The target was a bacterial enzyme of the catechol 2,3-dioxygenase-like lactoylglutathione lyase family. The site combined strand surfaces, neighbouring loops and a short helical stretch, and the binder was a nanobody that reached it with all three complementarity-determining regions (CDRs).

Target sequence: MSQSLFLVTLLVDDYDRAKAFYCGALGFDCLQDEVQPEGKRWVVVKPKGGDGAAFLLAKAVNETQKAAIGNQTGGRVGFFLKTDDFARDHAAMLARGVRFLEQPRHEVYGTVAVFSDPYGNTFDLIRHAAPTAS

Starting nanobody: QVQLQESGGGLVQPGGSLRLSCAASGSSFSNYRLGWYRQDPGKGRELVALISPYGFANYAGSVKGRFTISRDNAKNTVYLEMSSLKPEDTAVYYCNAILHRSFRDPLEFWGQGTQVTVSS

Structure prediction before any mutation:
């Protein structure tokens, strides 16, 4: 039996503004960007090199969704982006203008720093501590 | 530790304007999500406006087009420009600041509130 989460919805105000951040500043791949009826688009962006979930960038269309832009988790860090080299990726993201909300922390479980997208959605950039027992 | 101080509330006629300010002390708000909430007696606080660290603004439907949130990180201050005020905007307005944290509840701070009354 095999299951995985393959898409996570991210509410945005504009597809192209969101793509500029996720593909430009974060370096994600834009896997799909397909026109749909009524000005909608199917836009999928994914971190490079992994087999985890991608984001579906979904344009907010009603007042409930618009109020939820940048606020999908009520103030908790909503997403966790694993890296195999924290220093490399942290420096590259800083150089591309990503706003980190703290200096990197070195915890027992790994190296971590919280960053934000333009909407206020928050992420851990995290490299898990090595080694594992196996 | 962050302390928030609201100002700018008062009595205004329908159709009037007010500017609320909220100044922070204790540390910089540059990385916080800032917001304004309001509260009617006997009810919970409702969201009015939010602004991200990047400056992206988000509004409740009832105030969109009439209110504008902005932030001045150099002055450690968040503003709410209110125009075309209606009697239903009467409430205590609270400033809010929130910092998201890994694997923990966010750090969250509230001001004491400032009264806005809209009546003829």
């Amino acid at each position: 039996m095999s299951q995985s989460l393959f898409l996570v919805t991210l509410l945005v105000d504009d597809y192209d503004r969101a793509k500029a951040f996720y593909c430009g500043a974060l370096g994600f791949d834009c896997l799909q960007d397909e026109v749909q009826p009524e000005g909608k688009r199917w836009v999928v962006v994914k971190p490079k090199g992994g087999d985890g979930a991608a984001f579906l960038l979904a344009k907010a269309v009603n007042e409930t969704q618009k109020a939820a832009i940048g606020n999908q988790t009520g103030g908790r860090v909503g997403f966790f982006l694993k890296t195999d080299d924290f220093a490399r990726d942290h420096a590259a993201m800083l150089a591309r203008g990503v706003r980190f909300l703290e200096q990197p922390r070195h915890e027992v479980y790994g190296t971590v720093a919280v960053f934000s997208d333009p909407y206020g959605n928050t992420f851990d950039l995290i490299r898990h501590a090595a080694p594992t027992a196996s | 530790q962050v302390q928030l101080q609201e100002s700018g509330g008062g009595l205004v006629q329908p159709g009037g304007s007010l500017r609320l300010s909220c100044a922070a002390s204790g540390s910089s708000f540059s990385n916080y999500r800032l917001g304004w909430y309001r509260q009617d007696p006997g009810k919970g606080r409702e969201l009015v406006a939010l602004i991200s660290p990047y400056g992206f603004a988000n509004y409740a439907g009832s105030v969109k087009g009439r209110f504008t949130i902005s932030r001045d990180n150099a002055k450690n201050t968040v503003y709410l420009e209110m125009s075309s005020l209606k009697p239903e905007d009467t409430a205590v307005y609270y400033c809010n600041a929130i910092l998201h944290r890994s694997f923990r509840d966010p750090l969250e701070f509230w001001g004491q509130g400032t009264q806005v009354t809209v009546s003829s």

Residues are numbered sequentially along each chain, not by an antibody scheme. All structures and effects on binding were computed with a model, and none was measured. Each trial mutated the best design so far, called the incumbent, and was compared with it.

## Trial 1: F56P and S102R

The binder's Phe56, in CDR2, rested against the target's Asp13, Ile69 and Tyr119, while Ser102, in CDR3, hydrogen-bonded to the target's Arg105 and Asp124. Predicted affinity for the F56P/S102R variant went down sharply, and the model could not place it reliably. Proline removed an aromatic surface, and arginine may have been repelled by Arg105, but the two effects could not be separated.

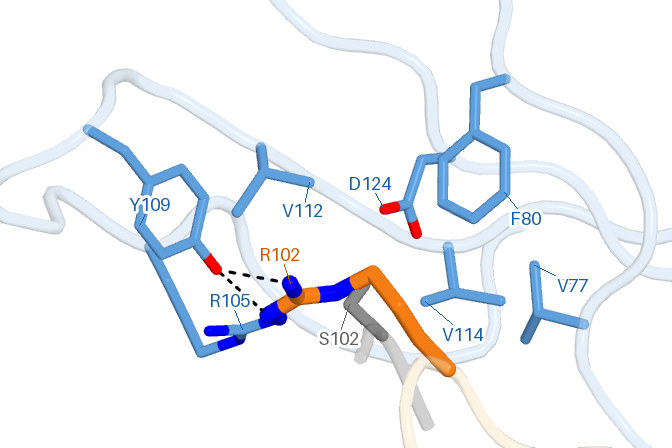
S102R near the target's Arg105 and Asp124, with the old side chain gray, the new one orange and target residues blue. Throughout, dashed lines are the polar contacts of just the one model drawn; a bond that most other predictions lack is treated as absent in the text.

## Trial 2: R33Y

The binder's Arg33, in CDR1, hydrogen-bonded to the target's Asn71 and the backbone of Gly70. The model suggested that R33Y may render the binder far less potent at binding than the incumbent. No dependable arrangement of the complex emerged. A rigid, uncharged ring presumably could not reproduce arginine's flexible reach to this loop.

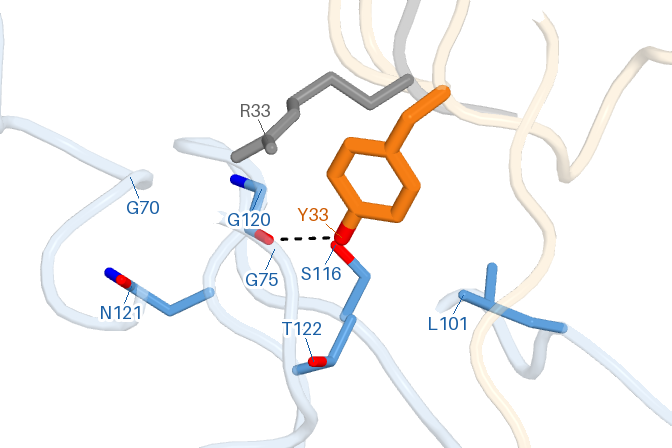
R33Y with the target's Gly70, Gly75 and Thr122.

## Trial 3: F56S and F103L

F56S replaced the ring lying on the target's Asp13, Ile69 and Tyr119, and F103L replaced a CDR3 ring lying against the target's Phe80 and Tyr109. The variant was predicted to be a much worse binder than the incumbent, and its position on the target was uncertain. Losing aromatic packing was a plausible cause, although neither mutation could be blamed individually.

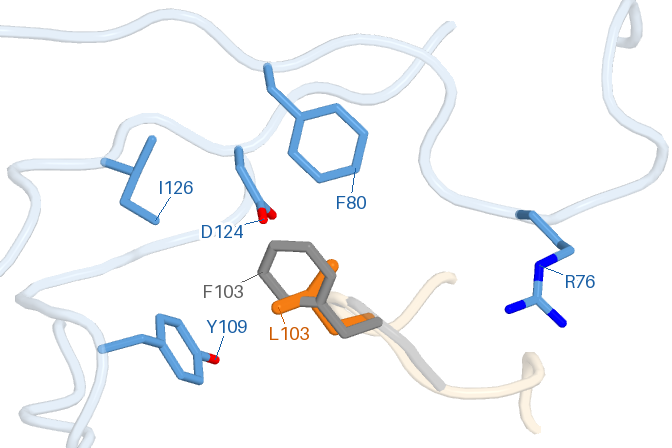
F103L beside the target's Phe80 and Tyr109.

## Trial 4: Y54F

The binder's Tyr54, in CDR2, lay against the target's Arg99, Ser116, Asp117 and Pro118, and hydrogen-bonded to the backbones of Arg99 and Ser116. For this binder, Y54F hindered predicted binding. Phenylalanine still touched Arg99, Asp117 and Pro118 but made neither hydrogen bond. Since the two residues differ only by a hydroxyl, that group probably anchored the ring to the target's backbone.

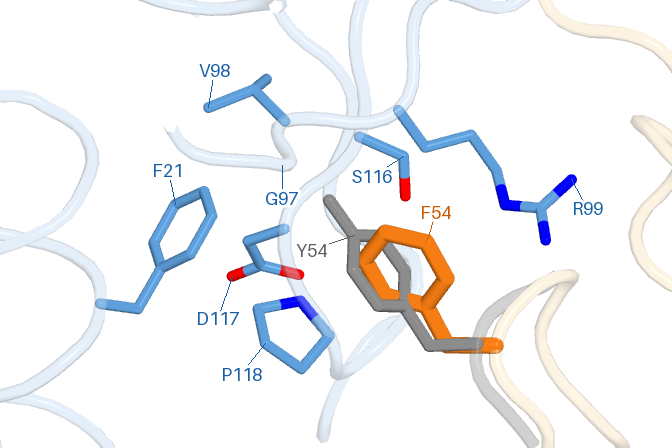
Y54F among the target's Arg99, Ser116, Asp117 and Pro118.

## Trial 5: N31L

The binder's Asn31, in CDR1, touched the target's Leu101 and hydrogen-bonded to its backbone and to Arg99. Per the model, N31L probably lowered affinity a great deal, leaving no trustworthy binding geometry. Leucine is close to asparagine in size but has no polar side-chain atoms, suggesting that this position needed hydrogen bonding.

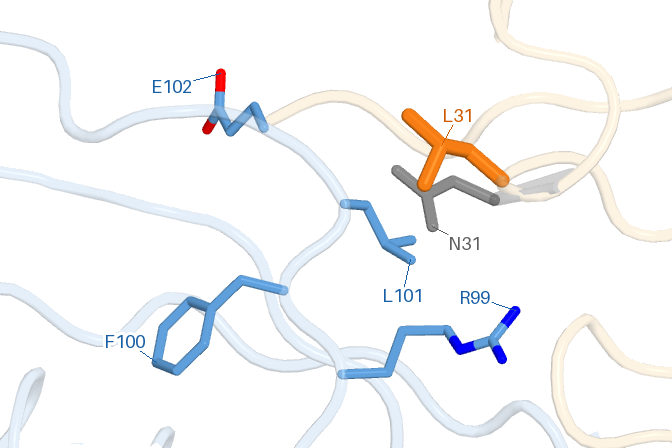
N31L next to the target's Arg99 and Leu101.

## Trial 6: F56M and S102N

F56M put a flexible side chain where the ring met the target's Asp13, Ile69 and Tyr119. S102N put an amide in place of the hydroxyl bonded to the target's Arg105 and Asp124. Predicted affinity for the variant fell steeply, and its docking was unresolved. Although both mutations preserved broad chemical character, either might have had an unsuitable shape.

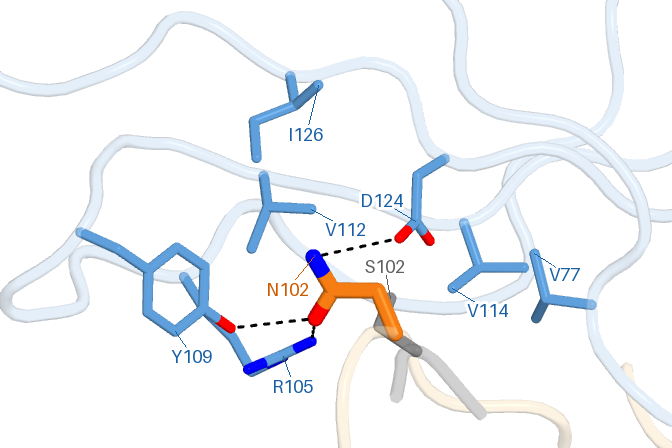
S102N near the target's Arg105 and Asp124.

## Trial 7: I98L

The binder's Ile98, in CDR3, only grazed the target's Gly75. The prediction was that I98L may make the binder more potent than the incumbent. Leucine settled against Gly75, although the binder's Arg33 lost its bond to the Gly70 backbone. Moving the side-chain branch one carbon outward probably gave a closer fit to the backbone that glycine leaves exposed. The variant became the incumbent.

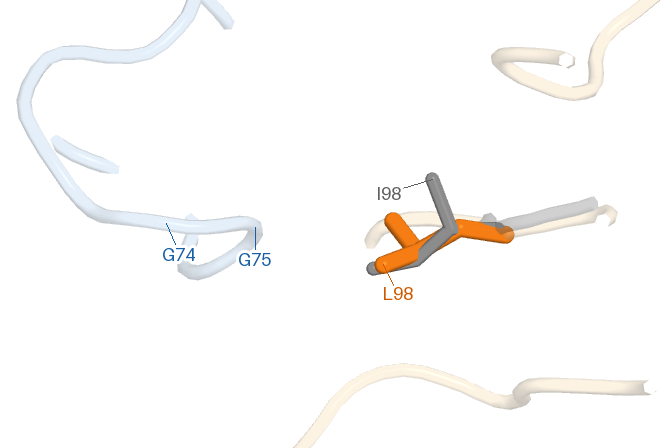
I98L beside the target's Gly74 and Gly75.

## Trial 8: P53Y

The binder's Pro53, in CDR2, made only glancing contact with the target's Arg99, Leu101 and Ser116. The P53Y variant was modelled as about as good a binder as the incumbent. Tyrosine pressed against those residues and reached Gly120 and Thr122. Hydrogen bonds also formed from the binder's Ser30 backbone to Arg99 and from its His100 to Thr122. The contacts did not explain the lack of gain, and proline was kept.

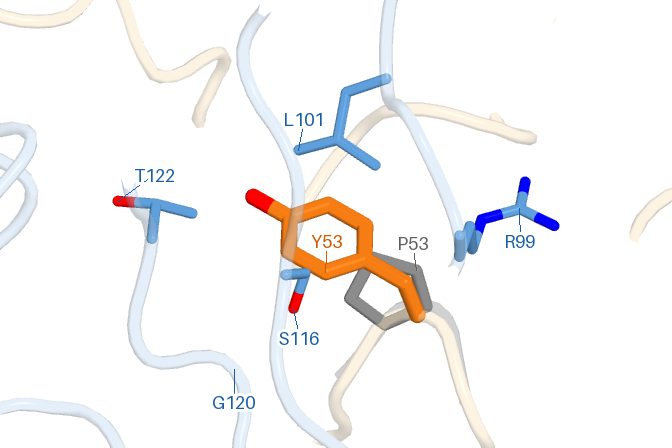
P53Y among the target's Arg99, Leu101, Ser116, Gly120 and Thr122.

## Trial 9: N31D

N31D placed a carboxylate where the binder's amide had bonded to the target's Arg99 and Leu101 backbone. In this binder, the mutation was predicted to hinder binding. Aspartate still touched Leu101, as the binder's Pro53 now did, but both hydrogen bonds were gone. Like leucine, aspartate has no side-chain hydrogen bond donor, which could explain why both fell short of asparagine.

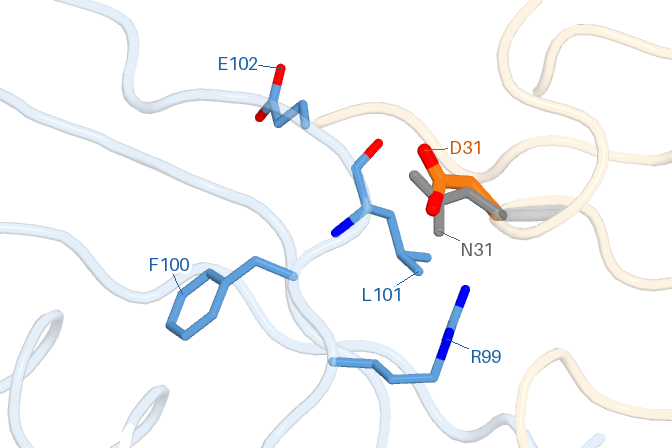
N31D next to the target's Arg99 and Leu101.

## Trial 10: S102G

S102G alone removed the binder's side chain that bonded to the target's Arg105 and Asp124. According to the model, it probably reduced affinity greatly. Glycine merely brushed Val77, Val114 and Asp124, and the binder's Arg104 lost a backbone bond to the target's Arg76. New contacts, from the binder's Pro53 to Leu101 and His100 to Thr122, did not compensate. The lost polar anchor and a floppier CDR3 may both have contributed.

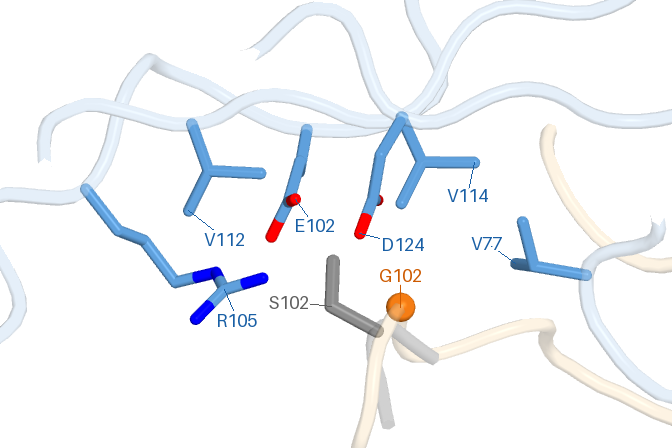
S102G with the target's Val77, Arg105, Val114 and Asp124.

## Trial 11: N58I

In the incumbent, Asn58 of CDR2 hydrogen-bonded to the backbone of the target's Ile69. Predicted affinity for the N58I variant went up. Isoleucine nestled against the target's Ala67 and Ile69, while the binder's Phe103 lost contact with Ile126. Covering this small nonpolar patch was apparently worth more than a hydrogen bond that water could also supply. N58I joined I98L in the incumbent.

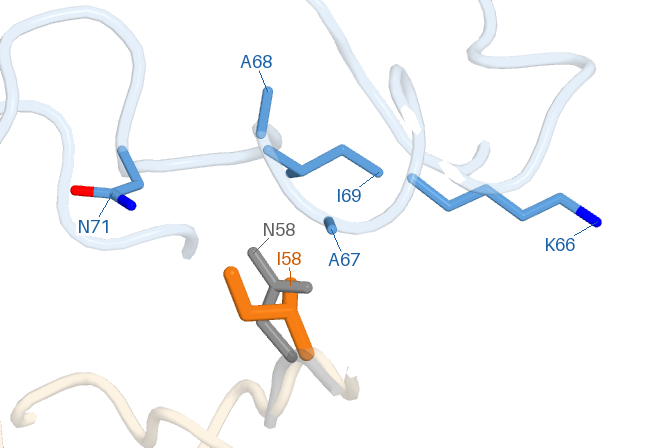
N58I beside the target's Ala67 and Ile69.

## Trial 12: S102E

S102E introduced a longer, acidic side chain where the binder's serine bonded to the target's Arg105 and Asp124. The model indicated that it may leave the binder about as potent as the incumbent. Glutamate formed a salt bridge with Arg105 and contacted Val77, Val114 and Asp124, but sat near the negative charges of the target's own Glu102 and Asp124. Farther away, the binder's Arg33 switched hydrogen bond partners, and its Leu50 and Phe56 lost some packing. Attraction and repulsion may have roughly cancelled, and serine stayed.

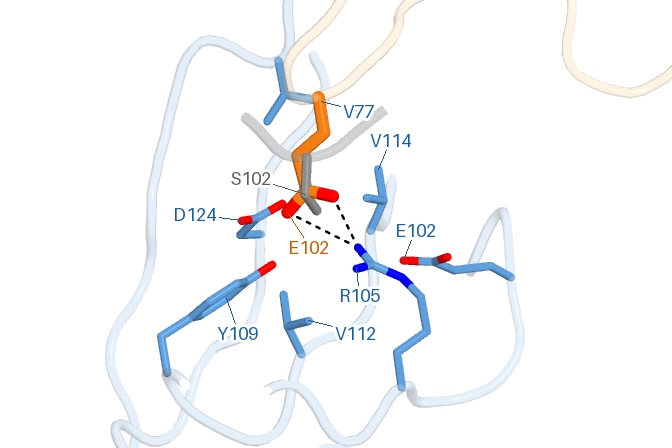
S102E among the target's Glu102, Arg105, Val114 and Asp124.

## Trial 13: R104D

The binder's Arg104, in CDR3, scarcely reached the target's Arg76. The R104D variant was predicted to bind about as well as the incumbent. Aspartate bonded to Arg76 through its own backbone, and the binder's Phe103 regained contact with Ile126. The charge reversal produced no salt bridge, perhaps explaining why it mattered little, and it was not carried forward.

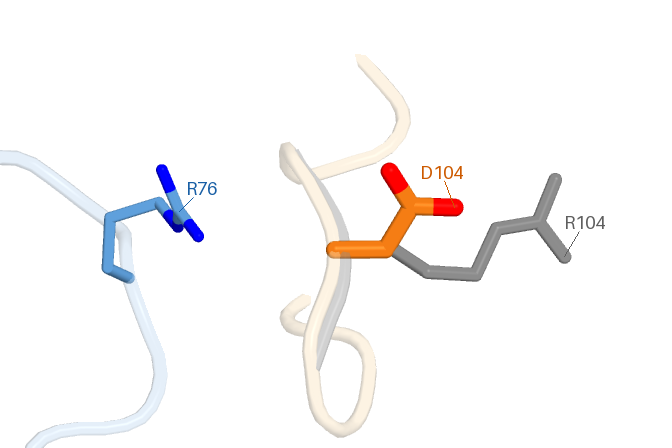
R104D near the target's Arg76.

## Trial 14: Y54F

Y54F was tried again, now alongside Leu98 and Ile58, where the binder's tyrosine still bonded to the target's Arg99 and Ser116 backbones. The mutation hindered modelled binding here too. The ring kept most of its packing and the binder's Phe103 touched the target's Ile126, but both bonds disappeared. The same result in a second background strengthened the case for the hydroxyl.

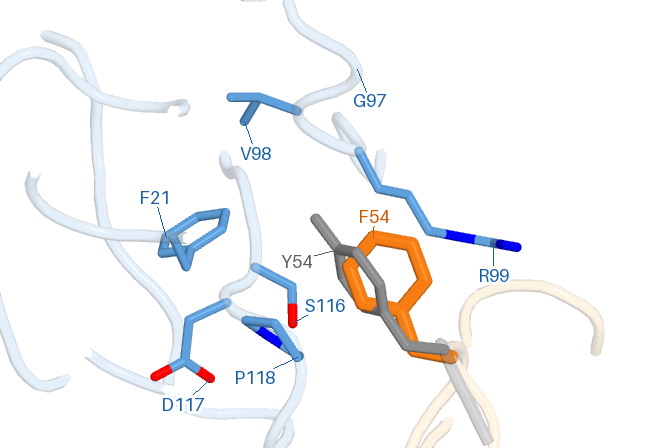
Y54F with the target's Arg99, Ser116, Asp117 and Pro118.

## Trial 15: P53Q and R104E

In the incumbent, Pro53 rested on the target's Arg99, and Arg104 lightly touched the target's Arg76. Per the model, P53Q and R104E together probably boosted affinity. Gln53 lay against Leu101 and hydrogen-bonded to Ser116, while the backbone of Glu104 bonded to Arg76. The binder's Ser52 gained contact with Tyr119, whereas its Asn31 lost the bond to Arg99 and its His100 moved off Arg76. Glutamine's new bond was a plausible contributor, but neither mutation was tested alone. Both were kept.

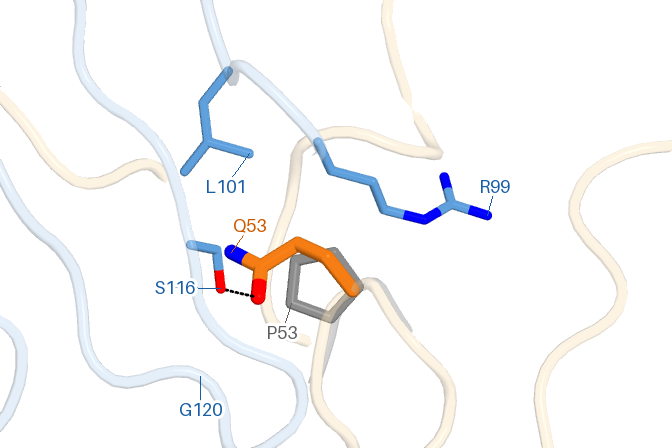
P53Q among the target's Arg99, Leu101, Ser116 and Gly120.

## What the predictions favored

The best design carried P53Q, N58I, I98L and R104E. It was predicted to bind far better than the starting nanobody, and its interface was modelled with confidence.

Final nanobody: QVQLQESGGGLVQPGGSLRLSCAASGSSFSNYRLGWYRQDPGKGRELVALISQYGFAIYAGSVKGRFTISRDNAKNTVYLEMSSLKPEDTAVYYCNALLHRSFEDPLEFWGQGTQVTVSS

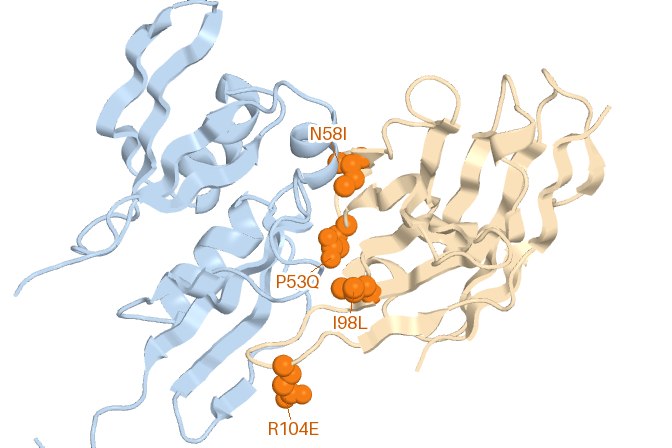
The final complex, with the target pale blue, the binder pale orange and the mutated side chains as orange spheres.

The predictions favored keeping the binder's polar anchors: Asn31 against the target's Leu101 backbone, Arg33 against Asn71, Tyr54 against the Arg99 and Ser116 backbones, and Ser102 between Arg105 and Asp124. Glutamate, which also engaged Arg105, was tolerated at 102. Predicted gains came from aliphatic side chains fitted to small patches, Leu98 on the target's Gly75 and Ile58 on Ala67 and Ile69, and from Gln53 and Glu104 as a pair.

The aromatic rings of the binder's Phe56 and Phe103 appeared worth retaining, although they were replaced only in double mutants. Tyrosine at 53 and aspartate at 104 brought no predicted advantage. The changes to avoid, by these predictions, were those that removed or displaced hydrogen-bonding groups at the anchors: leucine or aspartate at 31, tyrosine at 33, phenylalanine at 54 and glycine at 102.